Student: The target is a Tse2 ADP-ribosyltransferase toxin domain-containing protein: MSLVKRFNIFPRTLYRVQPKIAVNLRNYETQMALGRTSYDLKTVNGLVMPAVGEEFIGPNGMSLRPATDKMIGILKEFKGEPRVYAMLEGSPVPAGLVVLHEHSDHYSLQTSEPITLDALNAKMTEFLKTIPSQTREQFFAQMADEDDQDN

The starting binder is this nanobody: QVQLQESGGGLVQAGGSLRLSCTTSGYPAAFLSVSWFRQAPGEEREFVGAITSARNSTDYADSVKGRFTISRDNAKNTFYLQMNSLKTEDTAVYYCAASHGLRLVSREVSKYKYWGQGTQVTVSS

Where is the site?

Tutor: It spans the target's helical stretch from Gln138 to Asp148, strand residues Tyr15 and Ala86, and loops around Thr13, Glu89, Ser133 and Asp150. Numbering runs sequentially along each chain, without an antibody scheme. All structures and binding effects here are computed predictions, not measurements. Each mutant is made from, and compared with, the best design so far, the reference.

Student: Does Phe31Trp, in CDR1, improve the binder's affinity?

Tutor: No, predicted affinity drops. Neither version settles convincingly on the target, so contacts cannot say why.

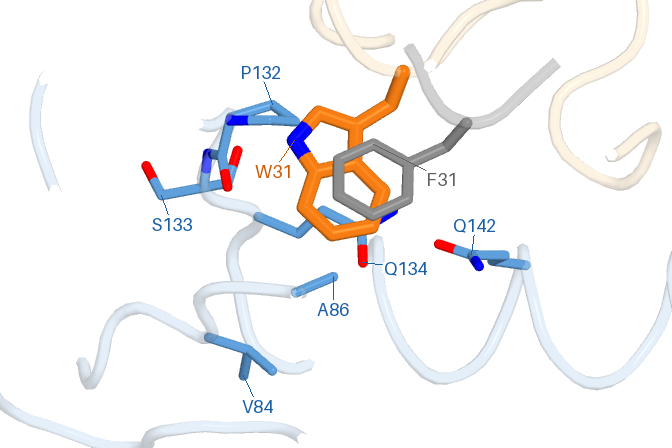
Phe31Trp, with the old side chain gray, the new one orange, and target residues including Ala86, Pro132 and Gln134 blue. Throughout, dashed lines are the polar contacts of just the one model drawn; some don't hold up in repeat predictions, and the text doesn't count them.

Student: Would Val105Leu, in CDR3, beat the reference?

Tutor: Most likely, yes, so it is carried forward. The larger leucine makes no lasting target contact, leaving the predicted gain unexplained.

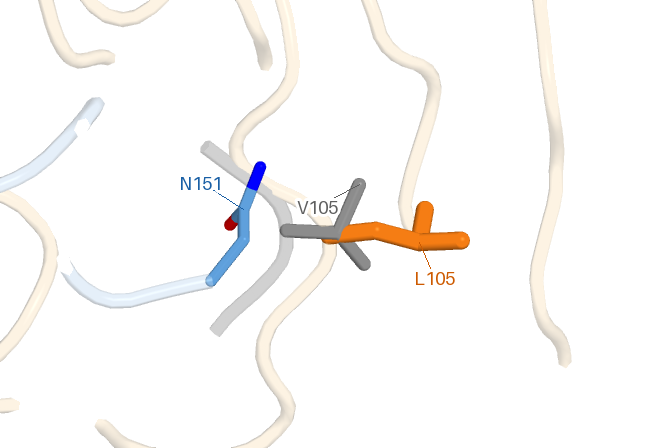
Val105Leu, with target Asn151.

Student: Is binding stronger or weaker with Leu102Arg in CDR3?

Tutor: Much weaker, by prediction. Leucine rests against target Thr13 and Gln142, whereas the mutant cannot be placed reliably. A long, charged side chain probably suits that spot poorly.

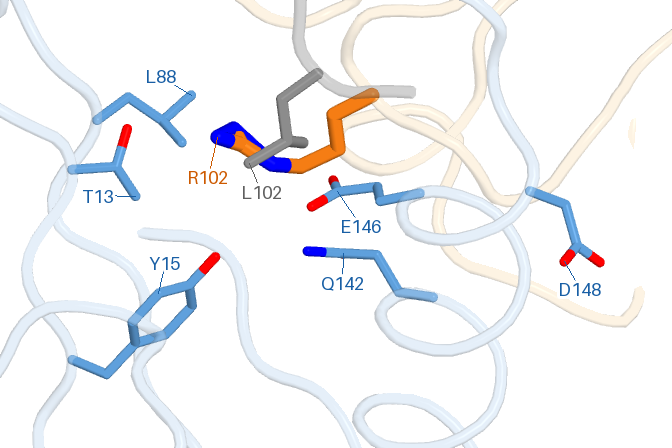
Leu102Arg, with target Thr13, Tyr15, Leu88 and Gln142.

Student: Gain, loss or no change from Lys113Phe in CDR3?

Tutor: A large predicted loss. Lysine forms a salt bridge with target Asp145, which an uncharged ring cannot do, and the mutant's placement becomes uncertain.

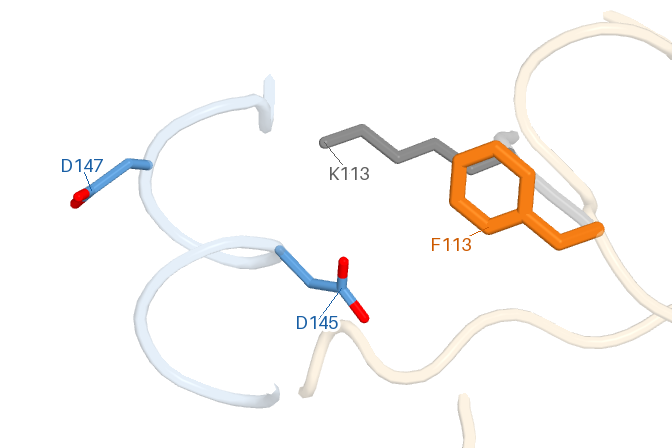
Lys113Phe, with target Asp145 and Asp147.

Student: Is Pro28Ile in CDR1, together with Gly101Ser in CDR3, bad news?

Tutor: Yes, modelled binding falls. The proline grazes target Ser133 and Gln138, and the glycine Asp145 and Asp148. The mutant has no dependable placement, and neither mutation can be blamed alone.

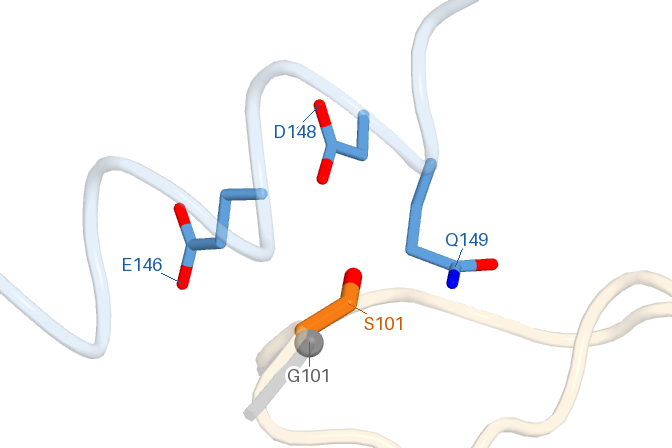
Gly101Ser, with target Glu146, Asp148 and Gln149.

Student: Does His100Arg, in CDR3, retain, exceed or fall short of the reference's binding?

Tutor: It far exceeds it in the prediction and becomes the reference. Histidine lies against target Gln142 and Asp145, with a backbone hydrogen bond to the latter. Arginine lies along Ala141 and Asp145, forming a salt bridge with Asp145 and a backbone hydrogen bond to Gln149. Binder Leu102 also gains contact with target Leu88. Arginine's dependable positive charge probably suits this acidic helix.

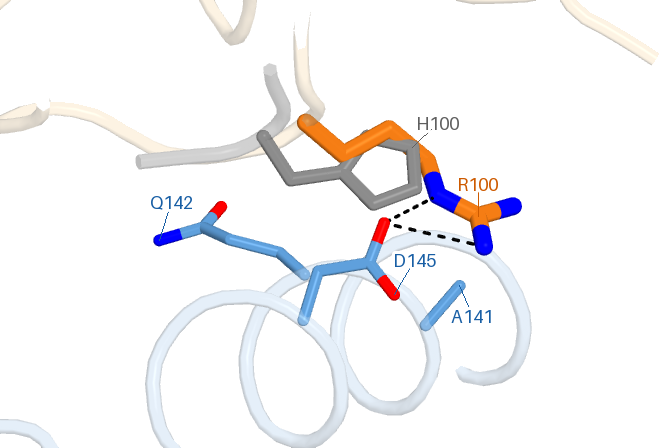
His100Arg, with target Ala141, Gln142 and Asp145.

Student: Can you tell me whether Tyr27Glu, in CDR1, improves affinity?

Tutor: Computed affinity drops. Glutamate keeps the hydrogen bond to target Gln134 but loses tyrosine's packing and hydrogen bond at Gln138. Binder Pro28 also leaves Gln138, although Arg100 picks up target Gln142. The ring seems to help seat this loop.

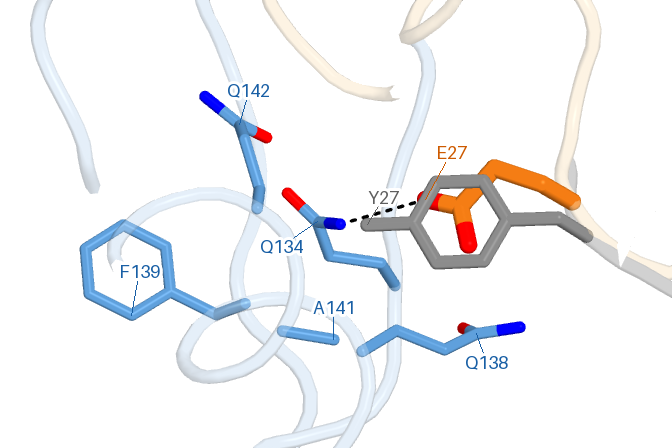
Tyr27Glu, with target Gln134 and Gln138.

Student: If built, would a mutant with Gly101Arg and Val109Glu, both in CDR3, beat the reference?

Tutor: It is predicted to, and both mutations are kept. Glycine only brushes target Gln142 and Glu146, while arginine lies against the acidic Asp145 and Glu146. Position 109 has no persistent contact either way. Binder Arg100 and Leu104 lose contact with target Gln149, and Leu102 with Leu88. Arg101 is a plausible contributor, but the two mutations' effects are not separated.

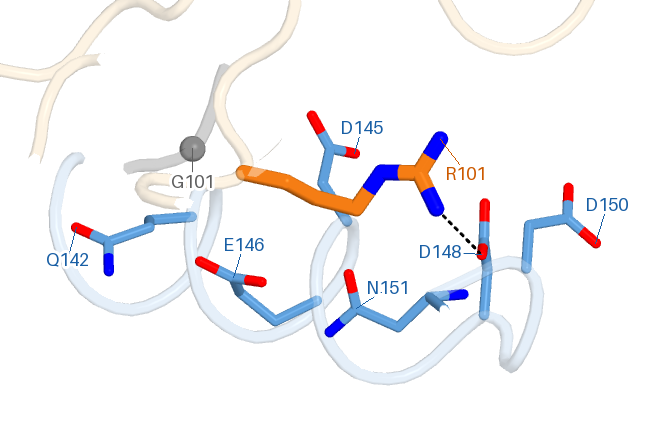
Gly101Arg, with target Gln142, Asp145 and Glu146.

Student: Stronger or weaker with Phe31Ser?

Tutor: Far weaker, as modelled. Phenylalanine covers target Ala86, Pro132, Ser133 and Gln134, and with serine no clear binding mode remains. Since tryptophan also falls short in the starting design, this patch may favor a ring of phenylalanine's size.

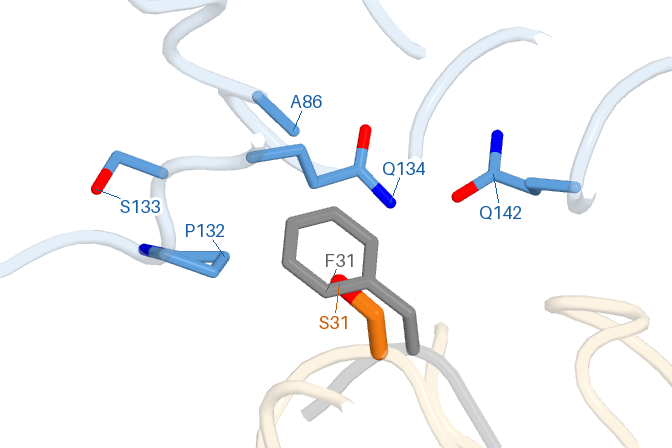
Phe31Ser, with target Ala86, Pro132, Ser133 and Gln134.

Student: Gain, loss or no change from Ala54Tyr in CDR2?

Tutor: A heavy computed loss. Alanine skims target Thr13 and Glu89, and the tyrosine mutant finds no convincing position. There may be too little room for a ring.

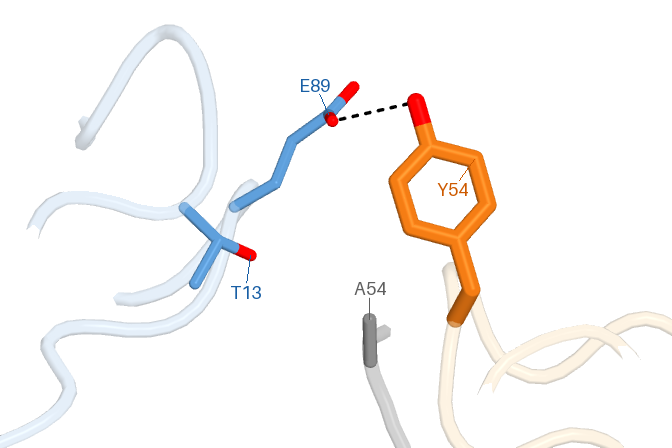
Ala54Tyr, with target Thr13 and Glu89.

Student: Is the neighboring Ser53Met bad news for binding?

Tutor: Yes, very bad in the prediction. Methionine presses against target Leu88, which serine hardly reaches, but binder Arg55 loses its backbone hydrogen bond with target Glu89. The added bulk may displace CDR2.

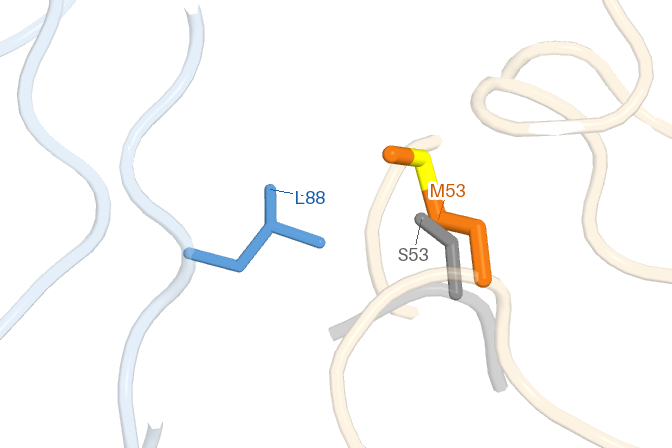
Ser53Met, with target Leu88.

Student: Does Arg55Lys in CDR2, with Arg101His in CDR3, match, exceed or fall short of the reference?

Tutor: It is expected to fall short. Lys55 keeps the backbone bond and packing with target Glu89 but loses the salt bridge and the Gly90 contact. Binder Arg103 loses its bridge to Glu89 too. His101 stays against target Glu146, trading Asp145 for Gln149 and a hydrogen bond to Asp150, while binder Lys111 gains a backbone bond to Gln149. The lost charge pairs may outweigh these additions, though neither mutation is isolated.

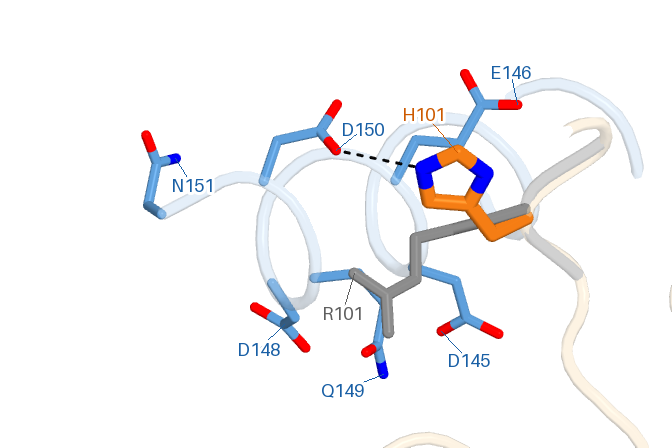
Arg101His, with target Asp145, Glu146, Gln149 and Asp150.

Student: Does Arg100Glu improve affinity?

Tutor: No, predicted affinity drops sharply, and the binder's placement becomes unreliable. Arginine contacts target Ala141 and pairs with Asp145, which would probably repel glutamate. That fits arginine's advantage over the mostly neutral histidine.

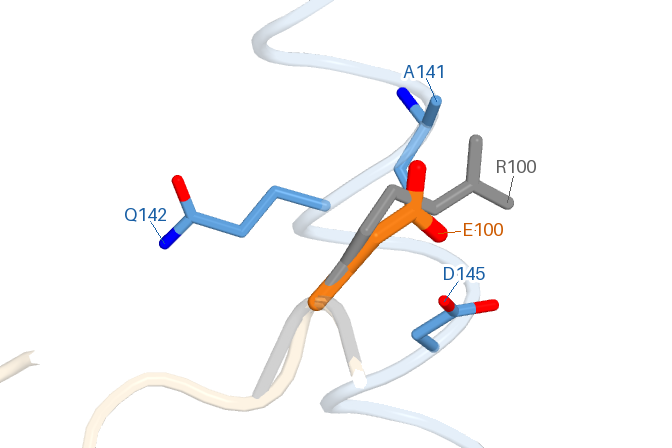
Arg100Glu, laid onto the reference's pose, with target Ala141, Gln142 and Asp145.

Student: Would Leu102Val outdo the reference?

Tutor: Probably not; it is predicted to fall far short. Valine keeps the backbone hydrogen bond to target Glu146 but loses Thr13 and Gln142, and binder Arg55 comes away from target Gly90. With arginine also faring poorly, the spot seems to need both leucine's reach and its nonpolar character.

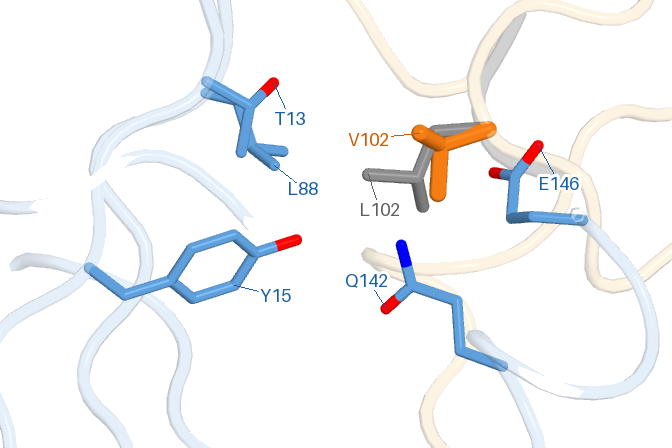
Leu102Val, with target Thr13, Gln142 and Glu146.

Student: Which word fits Lys111Asn in CDR3, stronger or weaker?

Tutor: Neither; modelled binding is about equal, and the reference stays. A glancing contact with target Asp150 gives way to one with Gln149, suggesting that this lysine's charge matters little.

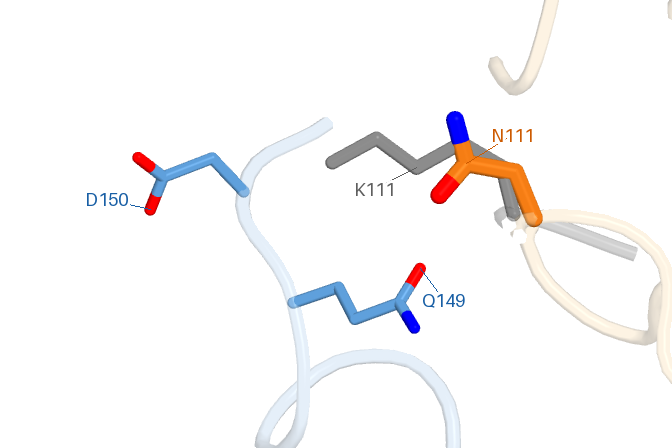
Lys111Asn, with target Gln149 and Asp150.

Student: Gain, loss or no change from Lys113Glu?

Tutor: A large loss is expected. Lysine now bridges to target Asp145 and Asp148, whereas glutamate puts a like charge beside Asp145. Together with the phenylalanine result, this points to a need for positive charge.

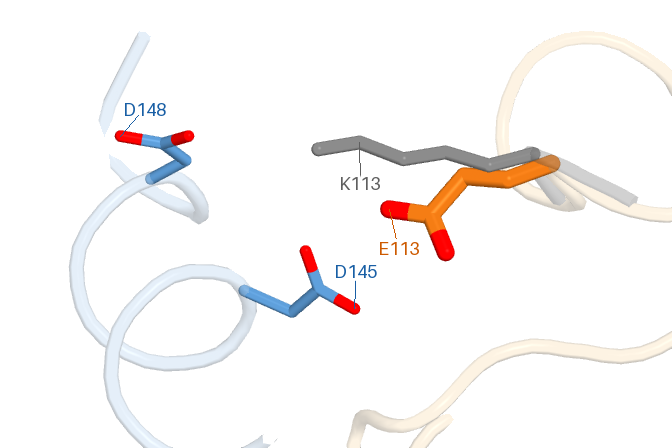
Lys113Glu, with target Asp145 and Asp148.

Student: Does Arg55Ser spell bad news?

Tutor: Yes, computed binding falls steeply. Serine only grazes target Glu89, giving up the salt bridge, the backbone bond and the Gly90 contact. Binder Leu102 also loses target Thr13. Arginine appears to anchor CDR2 to this loop.

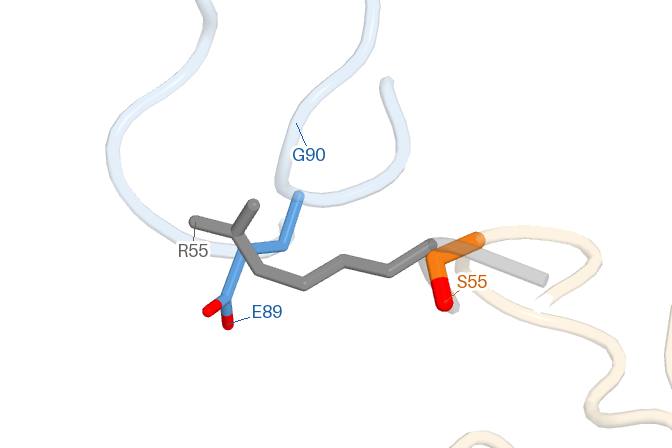
Arg55Ser, with target Glu89 and Gly90.

Student: Does Lys111Phe retain the reference's binding, exceed it or fall short?

Tutor: It falls far short in the prediction. Lysine's faint contact with target Asp150 disappears, phenylalanine finds no stable partner, and binder Leu102 loses target Thr13. Since asparagine is tolerated, a polar residue may be preferred, but the contacts hardly explain so large a drop.

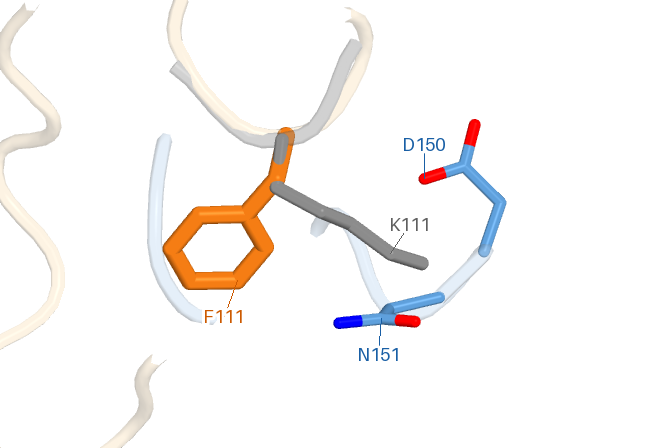
Lys111Phe, with target Asp150 and Asn151.

Student: Which design is best overall?

Tutor: The one carrying Val105Leu, His100Arg, Gly101Arg and Val109Glu. It is predicted to bind far better than the start, with a confidently modelled interface. Its sequence is: QVQLQESGGGLVQAGGSLRLSCTTSGYPAAFLSVSWFRQAPGEEREFVGAITSARNSTDYADSVKGRFTISRDNAKNTFYLQMNSLKTEDTAVYYCAASRRLRLLSREESKYKYWGQGTQVTVSS

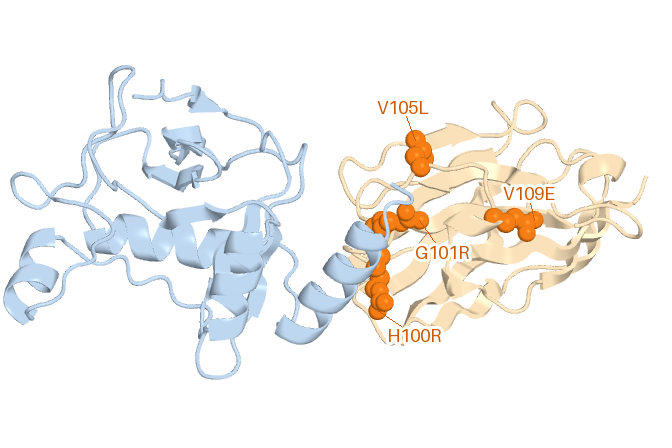
The whole final complex, with the target pale blue, the binder pale orange and side chains that differ from the start as orange spheres.

Student: So what does this target want from a binder?

Tutor: The predictions favor positive charge facing its acidic patches. Binder Arg100 and Lys113 pair with target Asp145, Lys113 also reaches Asp148, and Arg101 lies along the same helix. Binder Arg55 and Arg103 pair with target Glu89.

They also favor closely fitted packing: binder Tyr27 against target Gln138, Phe31 against Ala86 and the Pro132 loop, and Leu102 against Thr13 and Gln142. In the binder, small side chains appear preferable at 53 and 54, a polar one at 111, and leucine over valine at 105.

The changes they disfavor are acidic residues at 100 or 113, losing the ring at 27, resizing 31 or 102, shortening Arg55, adding bulk at 53 or 54, and phenylalanine at 111 or 113.